# Designing a nanobody against a bacterial YbaK domain protein

The target is a bacterial YbaK/aminoacyl-tRNA synthetase-associated domain-containing protein.

Target sequence: MSDHPVFDVLCDLLTTSGARFRVLEHPAEGKSDVIAAIRGTRPEQGAKAMLCTFKDGGGSTALAVIPGHLKIDFRKVADAVGRRKATLAPPDVAATVTRCVMGAVPPFVFDGNVTLVVDPALVERNDEIAFNAGRLDRSVVLDSADYVRIARPLLADITRPEAADGDALAG

Starting nanobody, numbered sequentially along the chain: QVQLQESGGGLVQPGGSLRLSCAASGDISGIYSIGWYRQSPGKQRELVATIMSDGDTKHVYSVKGRFTISRENAKNAWYLQMNSLKPEDTGVYYCHAYLLRRPASWGQGTQVTVSS

Folding the sequences together gives this model.
């Protein structure tokens, strides 16, 4: 009998798909900036997954996944999936759809009514990604190419501009 | 590595059509997806349409019904058919390839100008 069905399903999927991954055991932690230090990974390797709903009410949702150090752009999420106005799903909807507590949602969809959309920066800038794997006390570190091969995401820029080099306005 | 070259941009009147081409050279094995992005003046580069290796396509809301991404396997080429063009479609259009286990590739861009 499994107390953690999402974790078990995910690990089974990764194993049977021949993925290069490892499981990390740690104290329960759901905050992306705190968990990176616990895992010993860079914050940008963290796959921050957020379930989104849409104003136009298509009945479907999107799981938006971005690097842990970046911020989601909900307008870009909606646009990428051909919808209008995305918002973070209410907690009860997120719990029902993902079958996870907040902070434990892995960057995988197991329901055909959920569109998986991933910012390419996550998988282009990192050889491995890290995420909580359906439980707050377990992380998976997964080869990025294996992630893309197995999860089959829509790749789309869905993050706010990085407050980078050119935005300083001192120039 | 994969090199991408866009073509087909130009000046067109509102309501007109253009067909952009993205030609790939080099080792194209491992391409997971091809995307068309555009950068309008003063704005960030934005996705327009994407086609995955299994043929599945997505088009962003603002171009849905007007633009169509497609692939021609025999030529290692991808296309963006742009119909009913509007002034807000003006920008530089880039082809982007995400590749498994290799660096992503960008083309140099092709200018599309929609103006009277």
């Amino acid at each position: 009998m499994s107390d953690h069905p999402v974790f078990d399903v995910l690990c089974d999927l990764l194993t049977t798909s021949g993925a290069r991954f490892r499981v990390l055991e740690h104290p329960a932690e759901g905050k992306s900036d705190v968990i990176a230090a616990i895992r010993g990974t860079r914050p940008e390797q963290g796959a921050k997954a957020m379930l989104c709903t849409f104003k136009d009410g298509g009945g479907s949702t999107a799981l938006a996944v971005i690097p842990g150090h970046l911020k989601i752009d909900f307008r870009k999420v909606a646009d990428a999936v051909g919808r209008r106005k995305a918002t973070l799903a209410p907690p009860d909807v997120a719990a029902t759809v993902t079958r996870c507590v907040m902070g434990a949602v892995p960057p995988f969809v197991f329901d055909g009514n959920v569109t998986l959309v991933v910012d390419p920066a996550l998988v282009e800038r990192n050889d491995e990604i890290a995420f909580n794997a359906g439980r707050l006390d377990r992380s998976v570190v997964l080869d990025s190419a294996d992630y893309v091969r197995i999860a089959r995401p829509l790749l789309a820029d869905i993050t706010r501009p990085e407050a980078a080099d050119g935005d300083a306005l001192a120039g | 590595q994969v090199q991408l070259q866009e073509s087909g941009g130009g000046l067109v009147q509102p309501g007109g059509s253009l067909r952009l081409s993205c030609a790939a050279s080099g080792d194209i094995s491992g391409i997971y997806s091809i995307g068309w992005y555009r950068q309008s003046p003063g704005k960030q580069r934005e996705l327009v349409a994407t086609i995955m290796s299994d043929g599945d396509t997505k088009h962003v809301y603002s171009v849905k019904g007007r633009f169509t991404i497609s692939r021609e396997n025999a030529k290692n080429a991808w296309y963006l058919q742009m119909n009913s063009l509007k002034p807000e479609d003006t920008g530089v259009y880039y082809c982007h390839a995400y590749l498994l286990r290799r660096p992503a590739s960008w083309g140099q861009g092709t200018q599309v100008t929609v103006s009277s």

All structures and effects described here come from computation, not from experiment.

## The CDR2 and CDR3 loops

Step 1 changes the binder's aspartate 54 to tyrosine, which is predicted to reduce affinity sharply. Asp54, in CDR2, forms a salt bridge with target Arg152, whereas the variant has no reliable pose. Lost charge or added bulk could be responsible, and the starting sequence remains the working design.

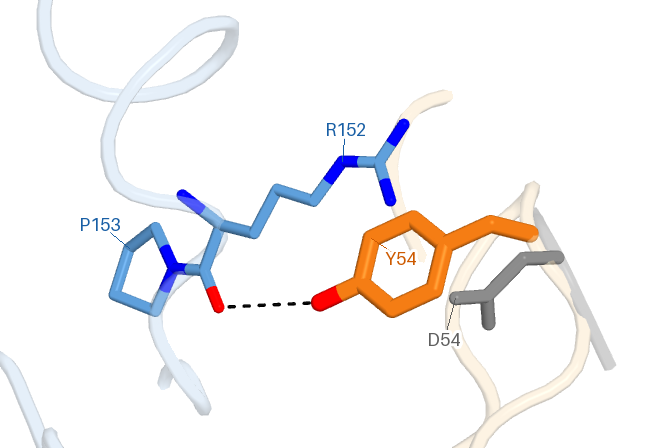
Aspartate 54 to tyrosine near target Arg152 and Pro153, with the old side chain gray, the new one orange and target residues blue. Each close-up shows one of several predicted models, with close polar atoms joined by dashes; the discussion ignores those that don't recur across predictions.

Step 2 changes tyrosine 98 to phenylalanine and leucine 100 to glycine, and the predicted result is much weaker binding. In CDR3, Tyr98 rests against target Val123, Glu124, Val148 and Leu155, while Leu100 covers target Ala145 and Val148. Removing a hydroxyl and a whole hydrophobic side chain leaves no dependable pose, so both replacements are dropped, their separate effects unknown.

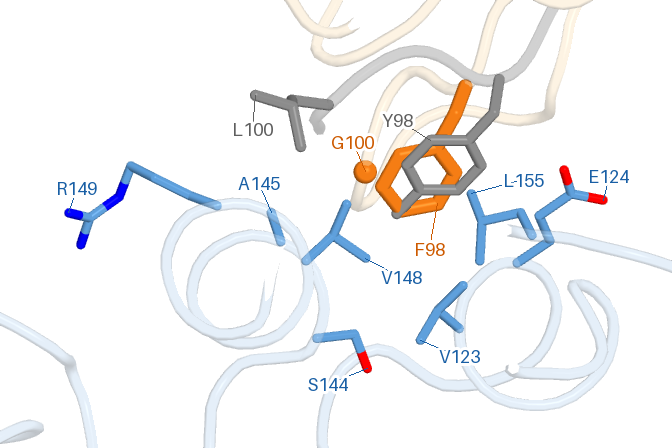
Tyrosine 98 to phenylalanine and leucine 100 to glycine, beside target Val123, Glu124, Ala145 and Val148.

Step 3 changes lysine 58 to asparagine, and this binder is predicted to outperform the working design. Both side chains lie against target Leu154, but Asn58 adds a hydrogen bond to the backbone of target Ala80. The short amide seems well placed for that bond, and it is carried forward.

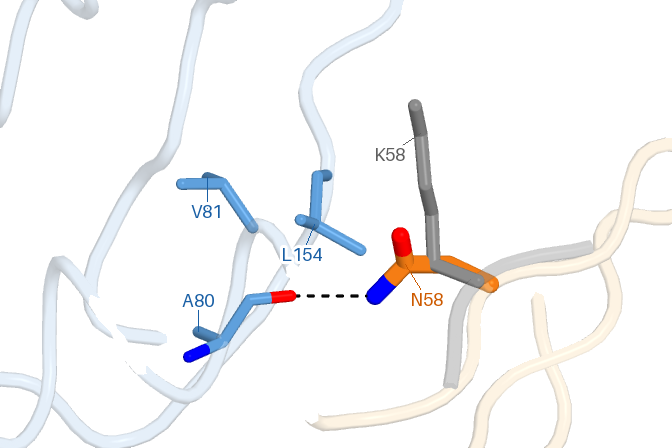
Lysine 58 to asparagine, with target Ala80, Val81 and Leu154.

In step 4, changing alanine 104 to arginine in CDR3 strongly disfavors binding in the model. Ala104 simply touches target Glu124, whereas Arg104 also reaches Pro120 and forms salt bridges with Glu124 and Asp157. Other contacts shift: some appear, but binder Tyr32, Gln44 and Leu47 lose their packing against target Arg152, Pro161 and Ala156, respectively. Accommodating the long side chain may cost more than the salt bridges repay, and alanine stays.

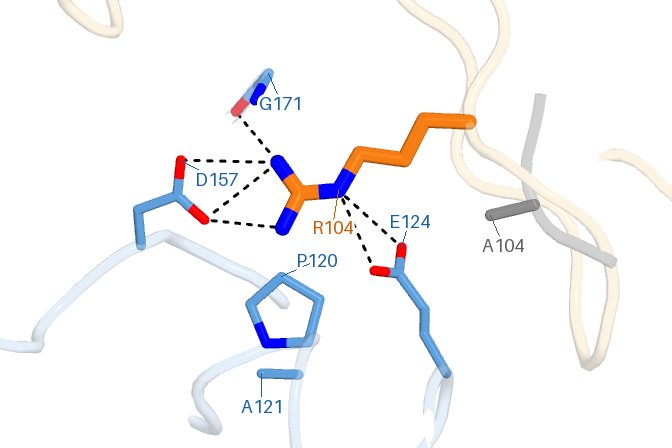
Alanine 104 to arginine, with target Pro120, Glu124 and Asp157.

## Around target residues 152 to 155

Step 5 combines serine 33 to isoleucine, aspartate 54 to proline and tyrosine 98 to arginine. These replacements are predicted to lower affinity greatly and are discarded. Ser33, in CDR1, only grazes target Leu155, but the other two changes remove the Arg152 salt bridge and put a charge on a largely hydrophobic patch. No credible pose emerges to distinguish these effects.

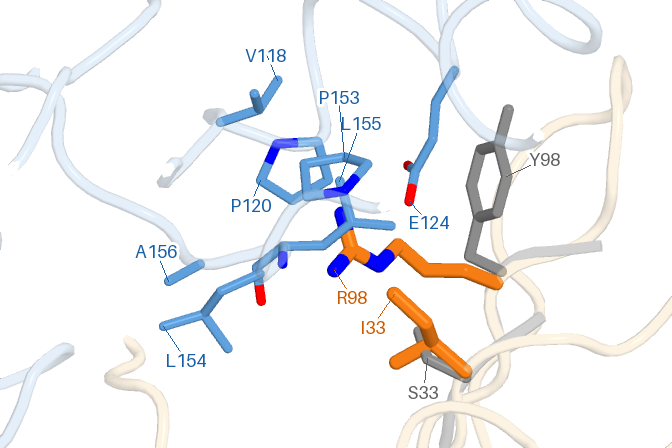
Tyrosine 98 to arginine and serine 33 to isoleucine, overlaid on the earlier design's pose near target Glu124 and Leu155.

Step 6 changes methionine 52 to arginine and aspartate 54 to glutamine, and better binding is expected. Met52 lies against target Leu154, while Arg52 instead hydrogen bonds to the backbone of target Arg152. Gln54 gives up the salt bridge and only brushes Arg152, and binder Thr50 loses contact with Leu154.

The pair joins the working design, with neither replacement tested alone. The salt bridge is evidently dispensable in this setting, so lost charge may not be the whole explanation for step 1.

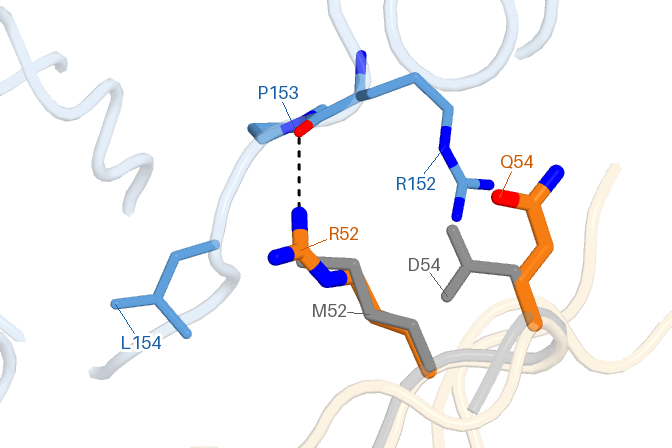
Methionine 52 to arginine and aspartate 54 to glutamine, beside target Arg152, Pro153 and Leu154.

Step 7 brings together serine 33 to arginine, tyrosine 98 to phenylalanine and arginine 101 to aspartate. The resulting binder is predicted to fall far short of the working design and is set aside. Arg101, in CDR3, forms salt bridges with target Asp143 and Asp146, which would be expected to repel an aspartate. With no trustworthy pose, however, crowding at 33 and the missing hydroxyl at 98 remain possible causes too.

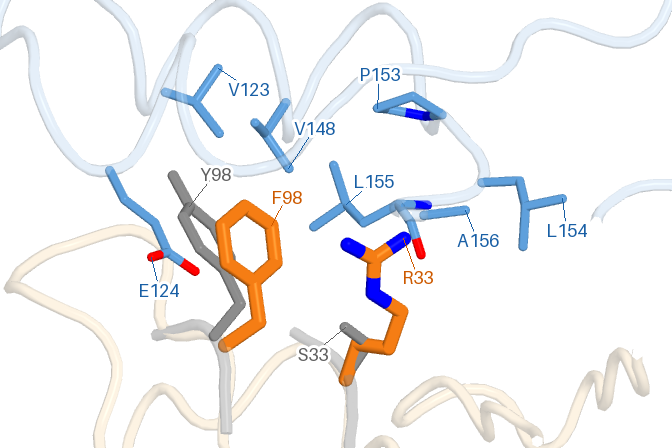
Tyrosine 98 to phenylalanine and serine 33 to arginine, superimposed on the earlier design's pose near target Glu124, Val148 and Leu155.

## CDR1 and the middle of CDR3

In step 8, changing isoleucine 31 to leucine, isoleucine 34 to valine and leucine 99 to phenylalanine favors binding in the model. None of these positions touches the target consistently, before or after, so contacts do not explain the gain. The replacements might influence the shape of CDR1 and CDR3, and all three enter the working design.

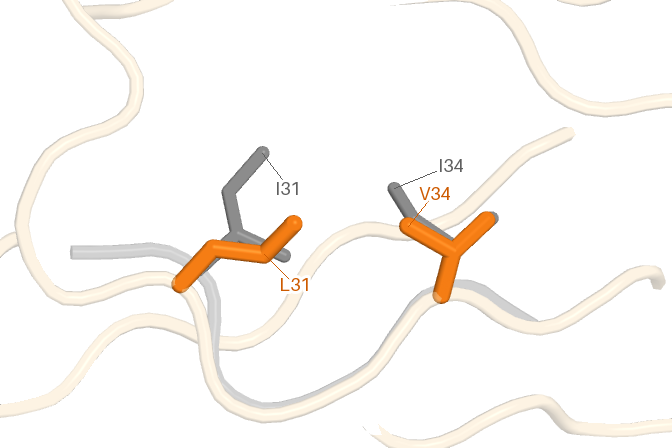
Isoleucine 31 to leucine and isoleucine 34 to valine, with no target residue near enough to be drawn.

Step 9 changes arginine 101 to valine, which is predicted to cut affinity substantially. Arg101 pairs with target Asp143 and Asp146 and leans on Ala145, whereas Val101 makes no lasting contact. Binder Leu100 gains a contact with target Arg149, apparently too little compensation. Arginine stays, its salt bridges seemingly outweighing any repulsion from nearby target Arg20.

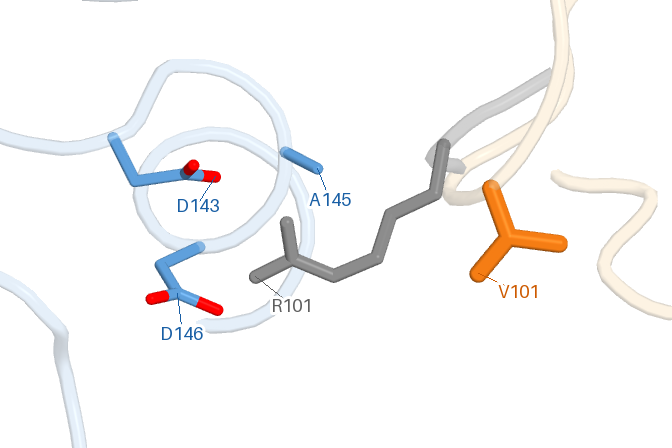
Arginine 101 to valine, facing target Asp143, Ala145 and Asp146.

Step 10 changes both arginine 52 to tryptophan and tyrosine 98 to tryptophan, and much poorer binding is predicted. In the working design, Arg52 hydrogen bonds to the backbone of target Arg152 and Pro153, and Tyr98 sits against Val123, Glu124, Val148 and Leu155. The variant cannot be placed with confidence and is dropped. Lost hydrogen bonds or the bulk of either new ring could account for this.

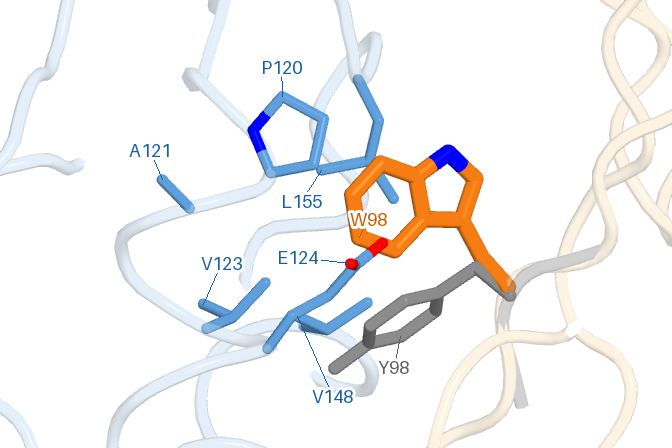
Tyrosine 98 to tryptophan, overlaid on the earlier design's pose among target Val123, Glu124, Val148 and Leu155.

## The surface around target Val148

Step 11 combines tyrosine 32 to phenylalanine, serine 33 to lysine and leucine 100 to isoleucine. This binder is predicted to perform far below the working design, which stands. Tyr32 contacts target Val148, Arg152 and Leu155 and hydrogen bonds to the backbone of Arg152 and Pro153. Phenylalanine has no hydroxyl for such bonding, but the variant lacks a reliable pose, and the other two changes may contribute.

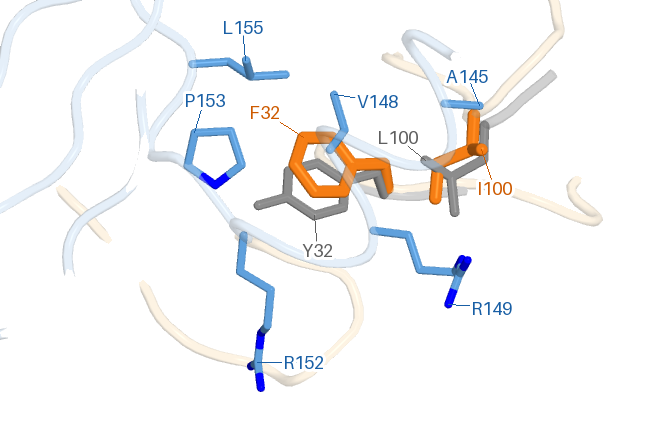
Tyrosine 32 to phenylalanine and leucine 100 to isoleucine, placed on the earlier design's pose near target Ala145, Val148, Arg152 and Pro153.

In step 12, changing leucine 100 to valine disfavors binding in the model. Leu100 spans target Ala145 and Val148, while Val100 reaches only Ala145. Being hydrophobic is apparently not enough without the right length and shape, so leucine is retained.

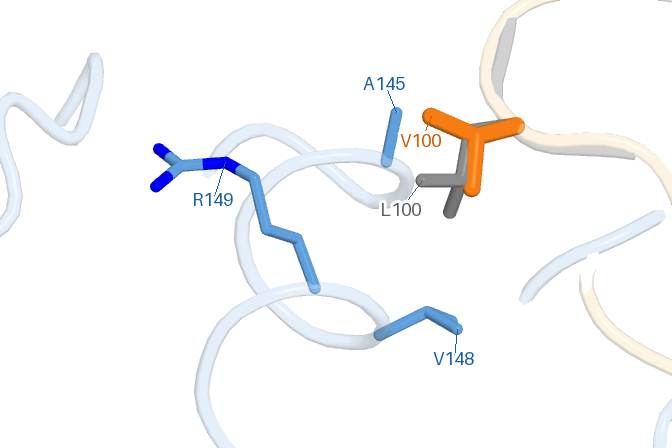
Leucine 100 to valine, beside target Ala145, Val148 and Arg149.

Step 13 changes asparagine 58 to serine, histidine 96 to arginine and leucine 100 to valine. Together they are predicted to weaken affinity markedly, and none is kept. Ser58 preserves the contacts of Asn58, and Val100 here reaches both Ala145 and Val148, but Arg96 scarcely meets target Glu124, to which His96 hydrogen bonds.

The pose also shifts. Despite some new contacts, framework Tyr61 loses its hydrogen bonds with target Asp79, and Leu47 trades target Ala156 for Ala80. These losses plausibly matter, though they cannot be assigned to one replacement.

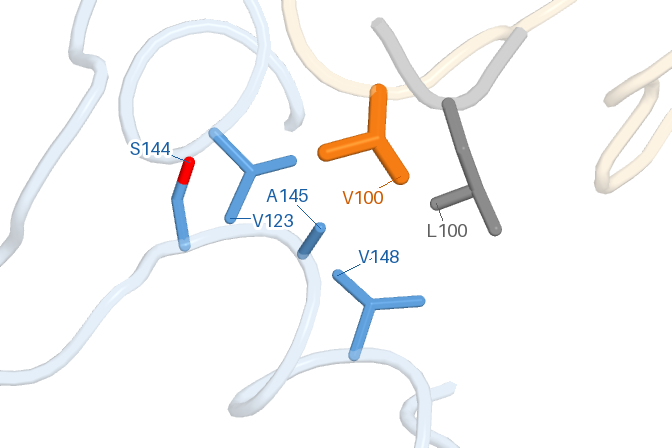
Leucine 100 to valine near target Ala145 and Val148, with the old binder superimposed on the new pose.

## Contacts near target Ala80 and Ala145

Step 14 changes asparagine 58 to aspartate, and weaker binding is predicted. Asp58 still touches target Leu154 but loses the hydrogen bond to the Ala80 backbone. Binder Ser62 also loses its bond to target Asp79, although Arg52 and Gln54 gain some packing. Aspartate resembles asparagine in shape but cannot ordinarily donate a hydrogen bond to a backbone carbonyl, which may explain the difference. Asn58 remains.

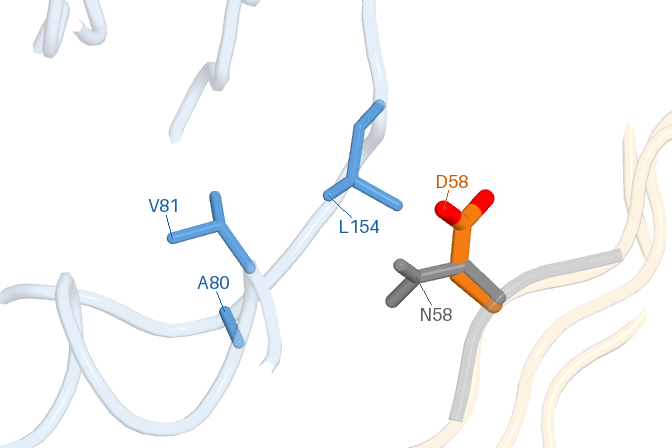
Asparagine 58 to aspartate, with target Ala80, Val81 and Leu154.

Step 15 pairs serine 33 to tryptophan with leucine 100 to isoleucine, giving a binder predicted to trail the working design by a wide margin. Its pose is uncertain, and it is not kept. A large ring may not fit where Ser33 skims target Leu155, or isoleucine's branching may spoil the fit against Ala145 and Val148.

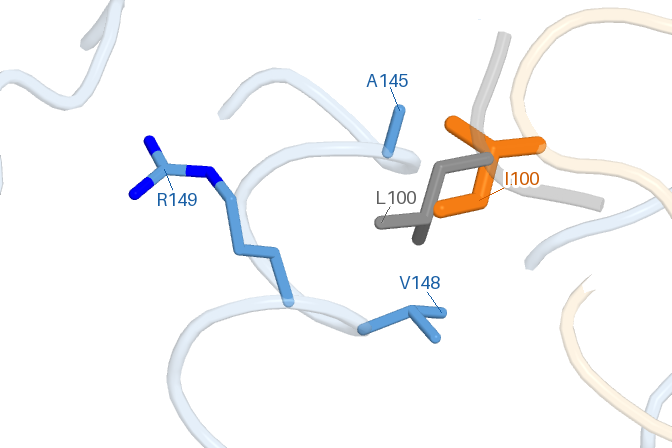
Leucine 100 to isoleucine, near target Ala145, Val148 and Arg149.

In step 16, changing arginine 101 to histidine strongly disfavors binding in the model. His101 keeps the contact with target Ala145 and hydrogen bonds to target Arg20, but both aspartate salt bridges disappear. As with valine, a shorter and largely uncharged side chain seems a poor substitute, and Arg101 is retained.

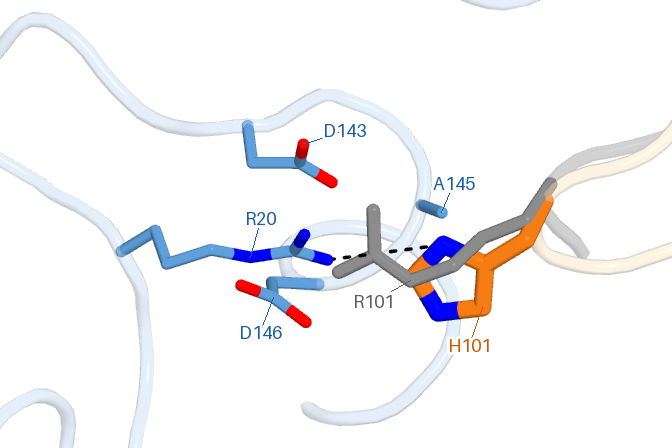
Arginine 101 to histidine, with target Arg20, Asp143, Ala145 and Asp146.

## What the target asks of a binder

The best design is the one reached in step 8, carrying Leu31, Val34, Arg52, Gln54, Asn58 and Phe99. It has a confidently modelled interface and is predicted to bind far better than the starting nanobody.

Final sequence: QVQLQESGGGLVQPGGSLRLSCAASGDISGLYSVGWYRQSPGKQRELVATIRSQGDTNHVYSVKGRFTISRENAKNAWYLQMNSLKPEDTGVYYCHAYFLRRPASWGQGTQVTVSS

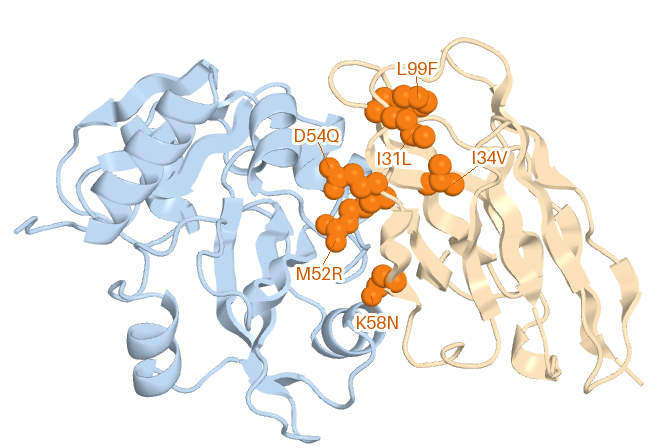
The final complex, with the target pale blue, the binder pale orange and side chains that differ from the start shown as orange spheres.

In CDR3, the predictions favor a long, positive side chain at 101 for target Asp143 and Asp146, leucine at 100 to cover Ala145 and Val148, and a small residue at 104. In CDR2, they favor a neutral hydrogen bond donor at 58 for the backbone of target Ala80. They also favor Arg52, which bonds to the backbone of target Arg152 and Pro153, together with Gln54, which hydrogen bonds to Arg152 in the final model. Leu31, Val34 and Phe99 are favored as a group, without steady contacts of their own.

The binder's Tyr32 and Tyr98 cover target Val148 and Leu155, His96 bonds to target Glu124, and framework residues 60 to 62 hold target Asp79. These are best preserved, as is the small Ser33, although positions 32, 33, 96 and 98 were changed only in combinations and 60 to 62 not at all. The predictions argue against tyrosine at 54, aspartate at 58, valine at 100, loss of the charge at 101, and arginine at 104, where new salt bridges come at the expense of existing contacts.